Today's subject is an IPT/TIG domain-containing protein from Gordonia, and a small helical protein of 71 residues designed to bind it.

The target sequence: MHTSFTPARRAATAVLATGIALGGLVAVDSAADAAPRPTVSVSKTSNLNPNGEWLTVSGKGFSGKNFGIYVGLAQDNKYGPTKQNSFGETKWLKPNEIRGGKFTTRIKVKAVSGKINCKVNRCSIRTLSAHGVPDRTQDTKTPVSFRAF

The starting binder: MSVEEFEKIFESFEEYMDKYAEENNGKASEKEFFKAAKKFFKKTGIKASDEEINNYLIHYFFLKGIKGYFQ

Computed backbone of the complex, before any changes:
Amino acid sequence: MHTSFTPARRAATAVLATGIALGGLVAVDSAADAAPRPTVSVSKTSNLNPNGEWLTVSGKGFSGKNFGIYVGLAQDNKYGPTKQNSFGETKWLKPNEIRGGKFTTRIKVKAVSGKINCKVNRCSIRTLSAHGVPDRTQDTKTPVSFRAF
Amino acid sequence: MSVEEFEKIFESFEEYMDKYAEENNGKASEKEFFKAAKKFFKKTGIKASDEEINNYLIHYFFLKGIKGYFQ
């Protein structure tokens, strides 16, 4: 034990690099004990018509709380839960449209719309809590791709 | 507040903000949009905190995104 120091203090200092307190703080959120993990099914995810494609988007395990959710096409490298410029076609589903944690809706998507370009960027169908509500438990991502023409 | 109460207020808010956006030809910043939103609530007498006003504005931006409606 001669050169052994109390590594706990040095490890505590080094723990700042590995002990992500943010992960631990997130674990105290009630979201983990309130709702099952939401899942989404999209009727077609590849070879989408770049000039417009109707997609059926179905979900289960959603909370139906607050103001419901947005469902939309977002560009992955721009995405943010309050960044409207990251979205093209977006639909609001109200709480009463989420019954028993489930919804089914249709959205028409285009490869280029708003400020997004899915011809040259990766894009996904996303769900998230509406109105900027900070609940991240409703977030889902389903990658999609469009054909060239 | 309820979803129904929100929707009722939002109808008037949306009309006001659409007029504001058109007058600015889509050039207004997010900060300028927030100031316009505060003016709406002041004019109508509807009580709303800055956080609530921001939530109305976030909803507005998401609904308008597919119309090319950006700063």

No laboratory result stands behind what follows: the structures and the outcomes were all computed, and whether any of these designs really binds is unknown.

Let us look at the site. On the target, the strands supplied Y70, E89 and the run T90, K91, W92. Around them lay N66 and F67 in one loop, the stretch from Q84 to F87, K94 and P95, and two further loops, one at S113 to K115 and one at H131 and G132. It was a mixed surface, with aromatic rings, polar groups and charges of both signs.

The binder met it with two helices and its tail. From helix 1, V3 sat against F67, W92 and P95, F6 against F67 and H131, and E7 against W92 while pairing its charge with K94. From helix 3, I58 touched T82 and G132, H59 hydrogen-bonded to Y70 and H131, F61 lay on Q84, F62 met Y70, Q84 and F87, and I66 met G88 and E89. In the tail, F70 covered Q84 and N85.

Each step tried one or two edits on the parent sequence, meaning the best design so far. Try to guess each outcome before I give it.

## Step 1: F62E

The first edit, F62E, fell in helix 3. The phenylalanine had rested against the target's Y70, Q84 and F87. Glutamate has no ring and carries a negative charge.

The variant was expected to be a weaker binder, so the parent sequence stayed as it was. The model gave no reliable placement for E62, so there were no new contacts to read. A likely reason is that a charge was a poor substitute for an aromatic ring beside Y70 and F87.

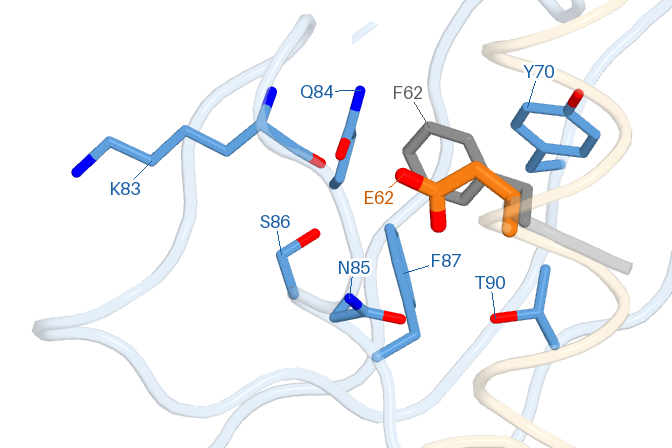
F62E, with the old side chain in gray, the new one in orange and the target's Y70, K83, Q84, N85, S86, F87 and T90 in blue. Only one of the repeated predictions is pictured each time, with dashes for its possible hydrogen bonds; only those that persist from model to model count as bonds in the text.

## Step 2: H59V

Next came H59V, also in helix 3. This histidine had hydrogen-bonded to Y70 and H131 of the target and lain against W92 as well.

Again a weaker binder was expected, and the edit was dropped. V59 had no dependable modelled position. Valine's side chain cannot hydrogen-bond, so the loss of those two bonds probably mattered.

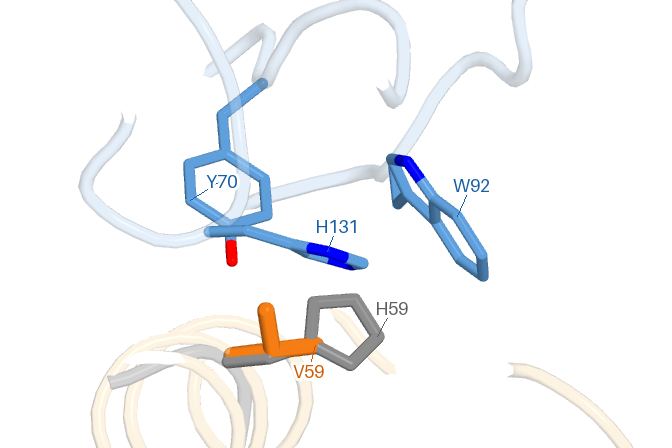
H59V, laid onto the earlier design's pose, with the target's Y70, W92 and H131.

## Step 3: E7K and F70I

Two edits arrived together here. E7K, in helix 1, replaced the glutamate that touched W92 and formed a salt bridge with K94. F70I, in the tail, replaced the phenylalanine lying over Q84 and N85.

The pair was expected to make a weaker binder, and neither edit was kept. Neither new side chain could be placed with confidence. E7K set a positive charge where the partner was a lysine, which likely hurt, but the step could not divide the blame between the two edits.

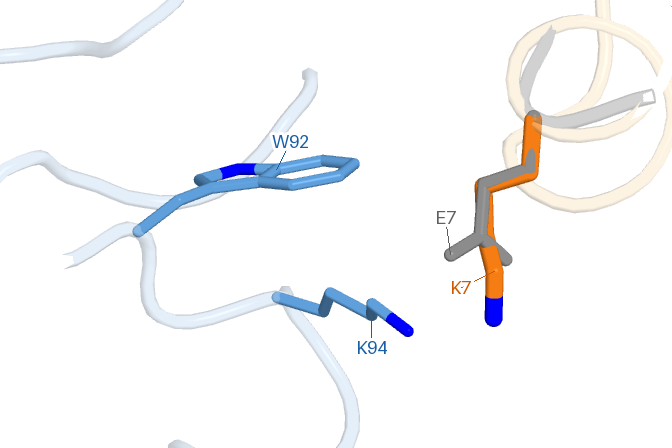
E7K, laid onto the earlier design's pose, with the target's W92 and K94.

## Step 4: F61L

F61L was another helix 3 edit. F61 had touched only Q84 on the target. Leucine is still hydrophobic, but smaller and without the ring.

This one was expected to be a stronger binder, and F61L was carried forward. L61 still lay against Q84. Elsewhere, the binder's N55 gained contact with F67, while I66 let go of E89. Leucine evidently sufficed for Q84, but these small exchanges do not really explain the gain.

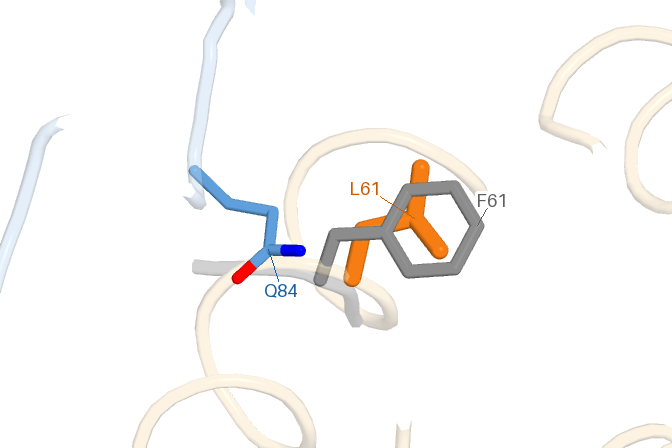
F61L, with the target's Q84.

## Step 5: E7D

Back to helix 1, with E7D. The parent's E7 still touched W92 and paired with K94. Aspartate keeps the negative charge on a side chain one carbon shorter.

The result was expected to be a weaker binder, and E7 stayed. D7 had no trustworthy position in the model. Since the charge was unchanged, the shorter reach toward K94 is the likeliest culprit.

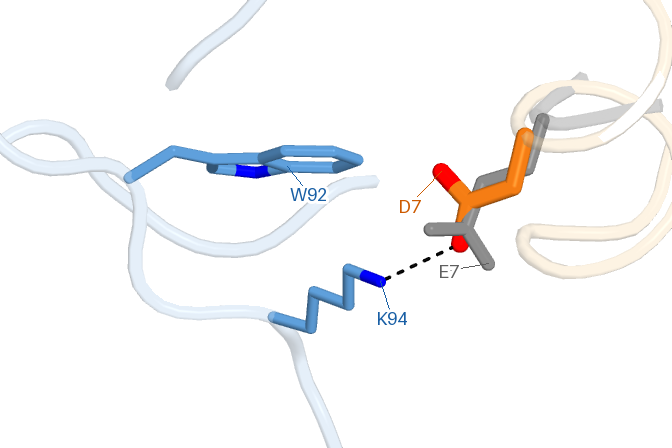
E7D, with the target's W92 and K94.

## Step 6: E7D and F62V

E7D returned, this time with F62V. E7 had its contacts with W92 and K94, as before. F62 now touched Y70, T82, K83, Q84 and F87, a broad patch for one side chain.

A weaker binder was expected once more, and the parent sequence was unchanged. Neither D7 nor V62 was placed confidently. E7D had already been predicted to weaken binding alone, so this step says little about F62V.

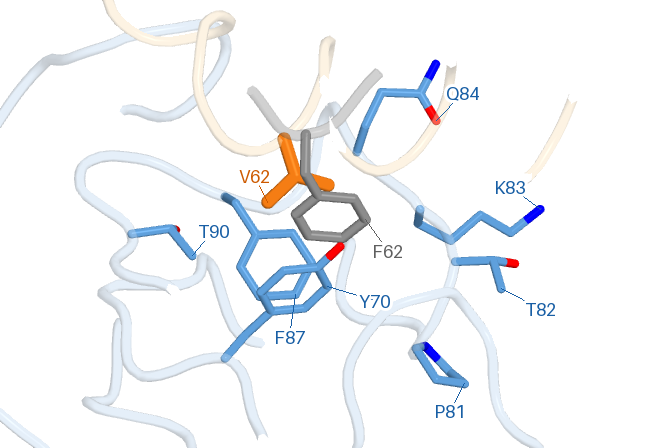
F62V, with the target's Y70, P81, T82, K83, Q84, F87 and T90.

## Step 7: I58T

I58T exchanged a hydrophobic side chain in helix 3 for a smaller, partly polar one. I58 had touched T82, H131 and G132.

The variant was expected to be a weaker binder, and I58 was retained. T58 kept H131 and G132 but lost T82. The likely reason is the loss of hydrophobic bulk.

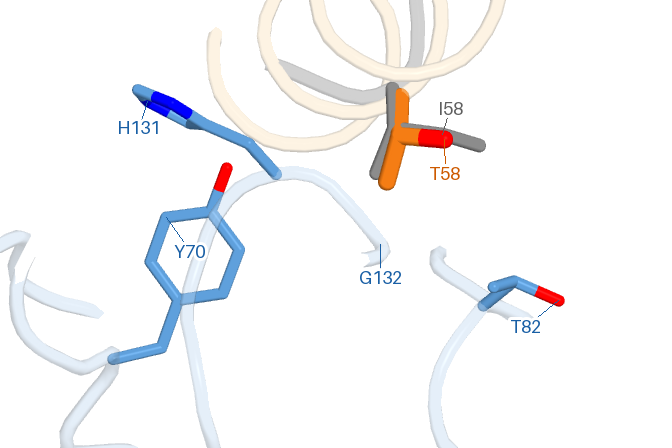
I58T, with the target's Y70, T82, H131 and G132.

## Step 8: L63M

L63M lay in helix 3 too, next to F62. In the parent sequence, L63 made no steady contact with the target. Methionine is also hydrophobic, but longer and more flexible.

Here the design was expected to be a far stronger binder, and L63M was carried forward. M63 now rested against Y70, T90 and W92. The extra length probably let a previously idle position add hydrophobic contact.

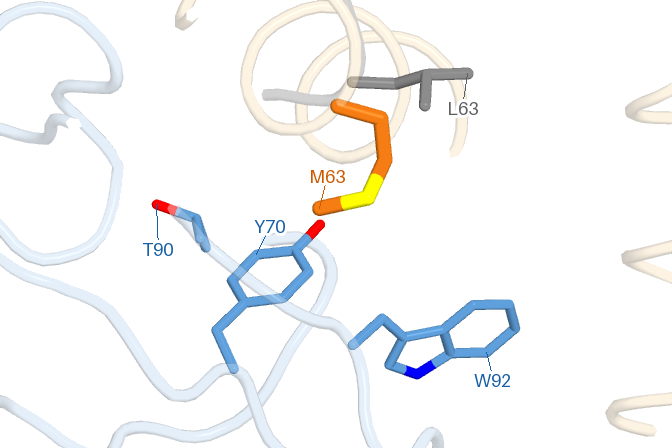
L63M, with the target's Y70, T90 and W92.

## Step 9: N54A and L61R

This step paired N54A with L61R, both in helix 3. N54 had only grazed H131, while L61, from step 4, lay against Q84.

Together they were expected to give a weaker binder, and both were discarded. R61 still touched Q84, and A54 touched nothing steadily. F6 gained W92, but F62 lost K83, and the neighbouring N55 lost its side-chain hydrogen bond to the backbone of H131. That lost bond may have contributed, though which edit disturbed it cannot be told.

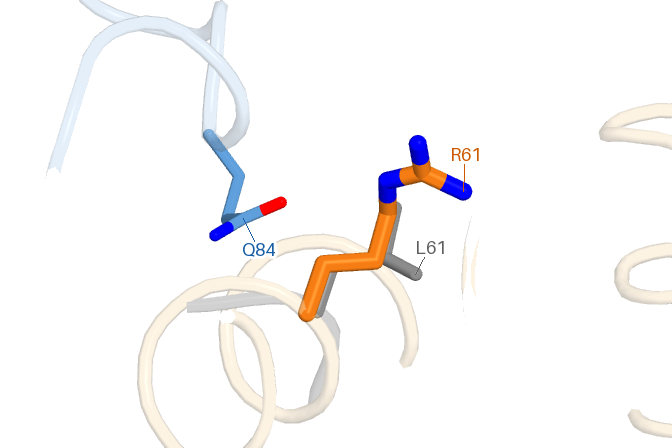
L61R, with the target's Q84.

## Step 10: N55R and F62M

N55R and F62M came as a pair. N55's side chain had hydrogen-bonded to the backbone of H131. F62 still covered Y70, T82, K83, Q84 and F87.

The double variant was expected to be a stronger binder, and both edits were carried forward. R55 lay against H131 without the old hydrogen bond. M62 held Y70, Q84 and F87 and added T90, giving up T82 and K83. The binder's I66 gained S113, while I58 lost T82. Methionine, flexible and hydrophobic, seems to have suited the patch at 62, but the predicted gain belongs to the pair.

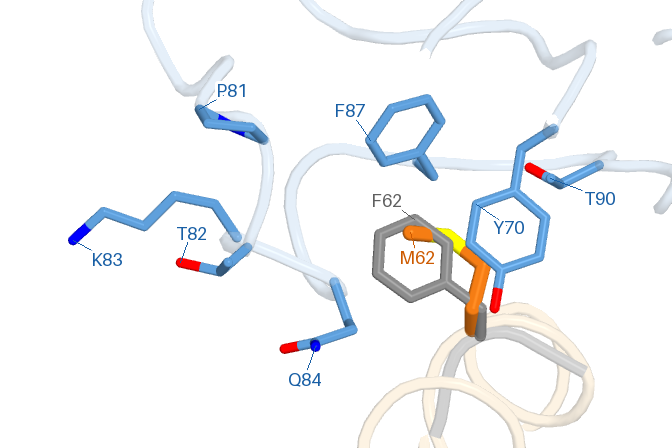
F62M, with the target's Y70, P81, T82, K83, Q84, F87 and T90.

## Step 11: S2T

S2T was a small edit near the binder's start, in the loop before helix 1. S2 had only just reached F67. Threonine keeps the hydroxyl and adds a methyl group.

It was expected to bind about as well as the parent sequence, and was not adopted. T2 met F67 just as lightly. With so little contact before or after, a neutral result is unsurprising.

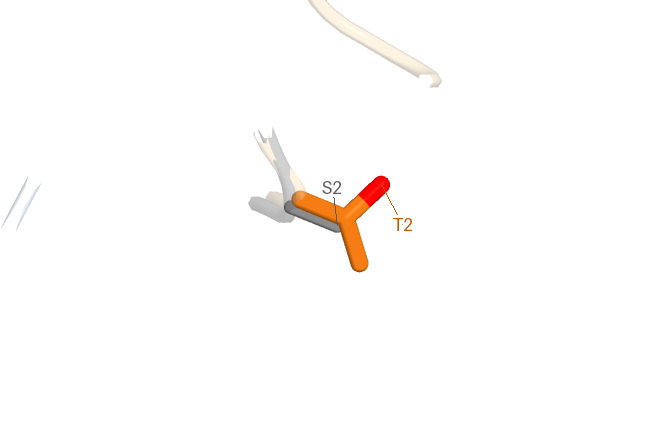
S2T, where no target residue is close enough to be drawn.

## Step 12: I58H and H59V

Two neighbours in helix 3 changed at once. I58H replaced the isoleucine against H131 and G132, and H59V removed the histidine that bonded to Y70 and H131 and touched W92.

This was expected to be a far weaker binder, and the parent sequence stood. Neither new side chain had a reliable position. H59V had been predicted to weaken binding alone, so it probably contributed here, but the share due to I58H is unknown.

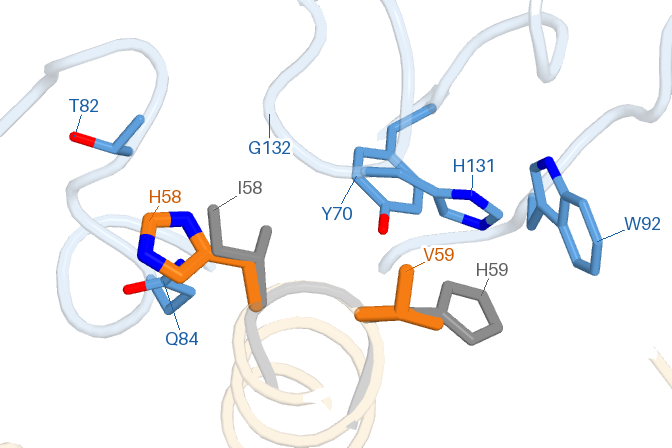
I58H and H59V, laid onto the earlier design's pose, with the target's Y70, T82, Q84, W92, H131 and G132.

## Step 13: R55Y and M63Q

R55Y and M63Q each altered a residue introduced earlier. R55 lay against H131, and M63 against Y70, T90 and W92. Glutamine is about as long as methionine, but polar.

The outcome was large: a far weaker binder was expected, and both edits were rejected. Y55 actually touched more of the target, reaching F67, H131 and V133. Q63, however, had no steady contact at all. The loss of M63's hydrophobic contact is the likelier cause, though the edits were not tested apart.

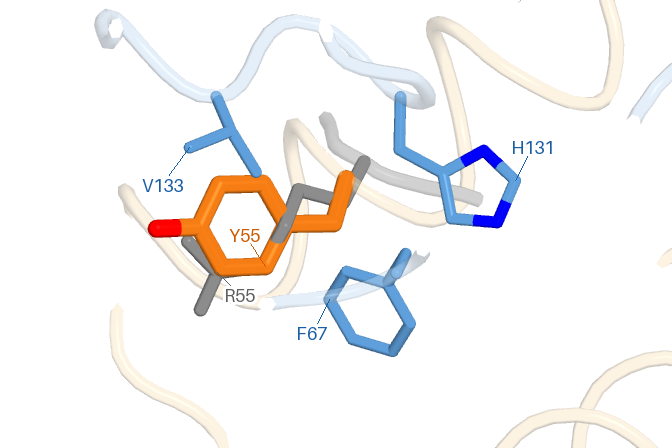
R55Y, with the target's F67, H131 and V133.

## Step 14: S2A and R55I

S2A trimmed the residue that grazed F67, and R55I replaced the charged arginine beside H131 with a hydrophobic isoleucine.

The pair was expected to bind about equally well, so the parent sequence was kept. A2 had no steady contact. I55 touched both F67 and H131, while M63 lost W92. That gain and loss may have offset each other.

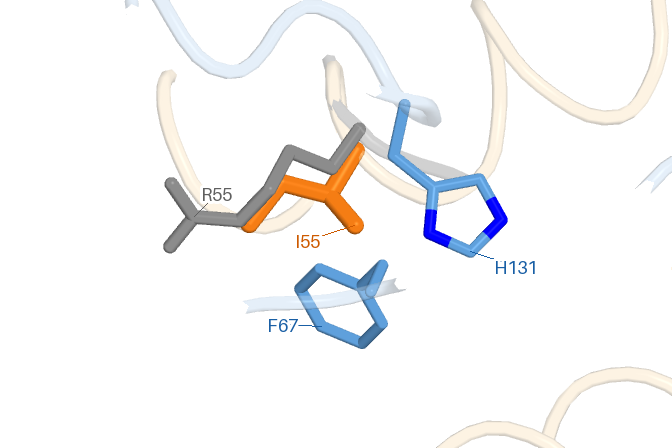
R55I, with the target's F67 and H131.

## Step 15: D18M

D18M took us to a part of helix 1 that made no steady contact with the target. It replaced a charged side chain with a hydrophobic one.

A weaker binder was expected, and D18 stayed. M18 did not touch the target either. The one recorded change was that I66 lost S113, far along the chain. The contacts do not explain this result.

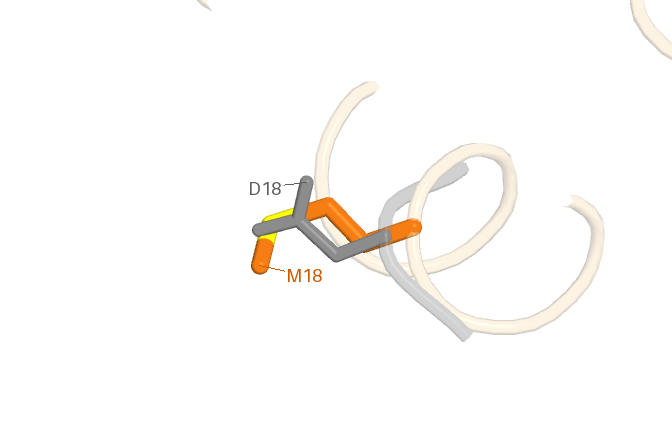
D18M, where no target residue is close enough to be drawn.

## Step 16: K43E

K43E reversed a charge in helix 2, which took no part in the interface. K43 had no steady target contact.

The variant was expected to be neither stronger nor weaker to any clear degree, and the parent sequence was kept. E43 made no contact either, which fits a position away from the target.

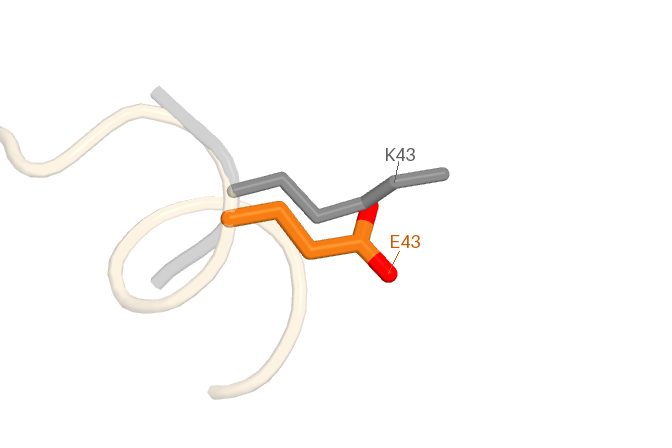
K43E, where no target residue is close enough to be drawn.

## Step 17: G68V and F70M

Both edits were in the tail. G68V changed a glycine that brushed K115, and F70M changed the phenylalanine lying over Q84 and N85.

Binding was expected to be about the same, and neither edit was taken up. V68 formed a hydrogen bond to Q84 through its own backbone, and Y69 gained K115. Against that, M70 touched Q84 and N85 only faintly, and I66 lost S113. These gains and losses may have balanced.

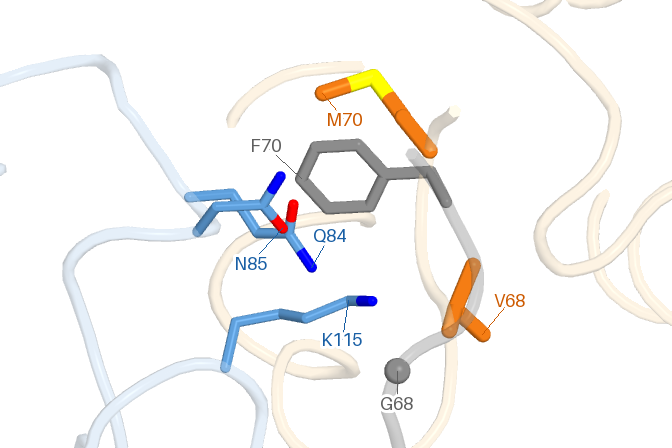
G68V and F70M, with the target's Q84, N85 and K115.

## The design we ended with

The parent sequence left standing was the one from step 10, carrying F61L, L63M, N55R and F62M. It is expected to be a far stronger binder than the starting design, and its modelled interface is a confident one.

The final binder: MSVEEFEKIFESFEEYMDKYAEENNGKASEKEFFKAAKKFFKKTGIKASDEEINRYLIHYLMMKGIKGYFQ

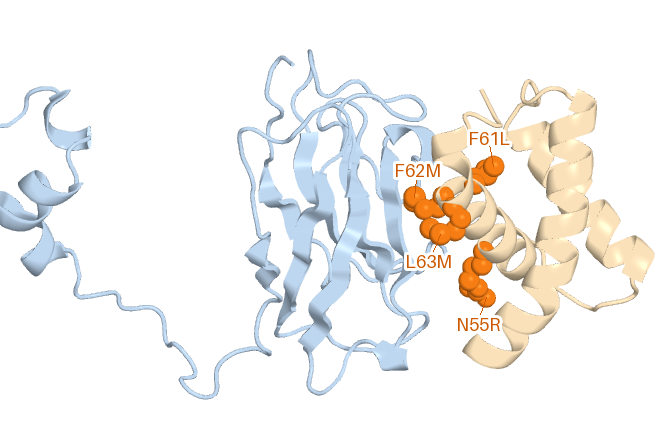
The whole final complex, with the target in pale blue, the binder in pale orange and the side chains that differ from the start as orange spheres.

## What this target wants from a binder

The predictions favor a largely hydrophobic helix 3 face with a well-placed histidine in it. At 63, methionine reached Y70, T90 and W92 and brought the largest predicted gain of any single edit. Glutamine there lost those contacts, in a pair expected to be far weaker. At 62, a large hydrophobic side chain suited Y70, Q84 and F87: phenylalanine served, methionine came in with a predicted gain shared with N55R, and glutamate was unfavorable. Valine was tried there only beside the unfavorable E7D.

Position 59 wants its histidine, which bonded to Y70 and H131; valine was predicted to be worse alone and in a pair. Position 58 favors isoleucine over threonine, with histidine tested only beside H59V. At 61, leucine was preferred to phenylalanine against Q84, while arginine fared poorly alongside N54A.

In helix 1, position 7 calls for glutamate, with both the negative charge and the length to meet K94. Aspartate was predicted to be worse alone, and lysine was unfavorable in its pair. V3 and F6 lay on the target's F67, among other residues, but were never varied, so their importance is only presumed.

Other positions looked more forgiving. Position 55 accepted arginine or isoleucine near H131, each tested in a pair, and small changes at 2 made no clear difference. In the tail, methionine at 70 was tolerated together with G68V, while isoleucine was tested only beside E7K. Away from the interface, K43E was neutral but D18M was not, so a residue that touches nothing is not automatically free to change.

Above all, the predictions advise against putting a negative charge among the rings at 62, giving up the histidine at 59, or shortening the acid that faces K94.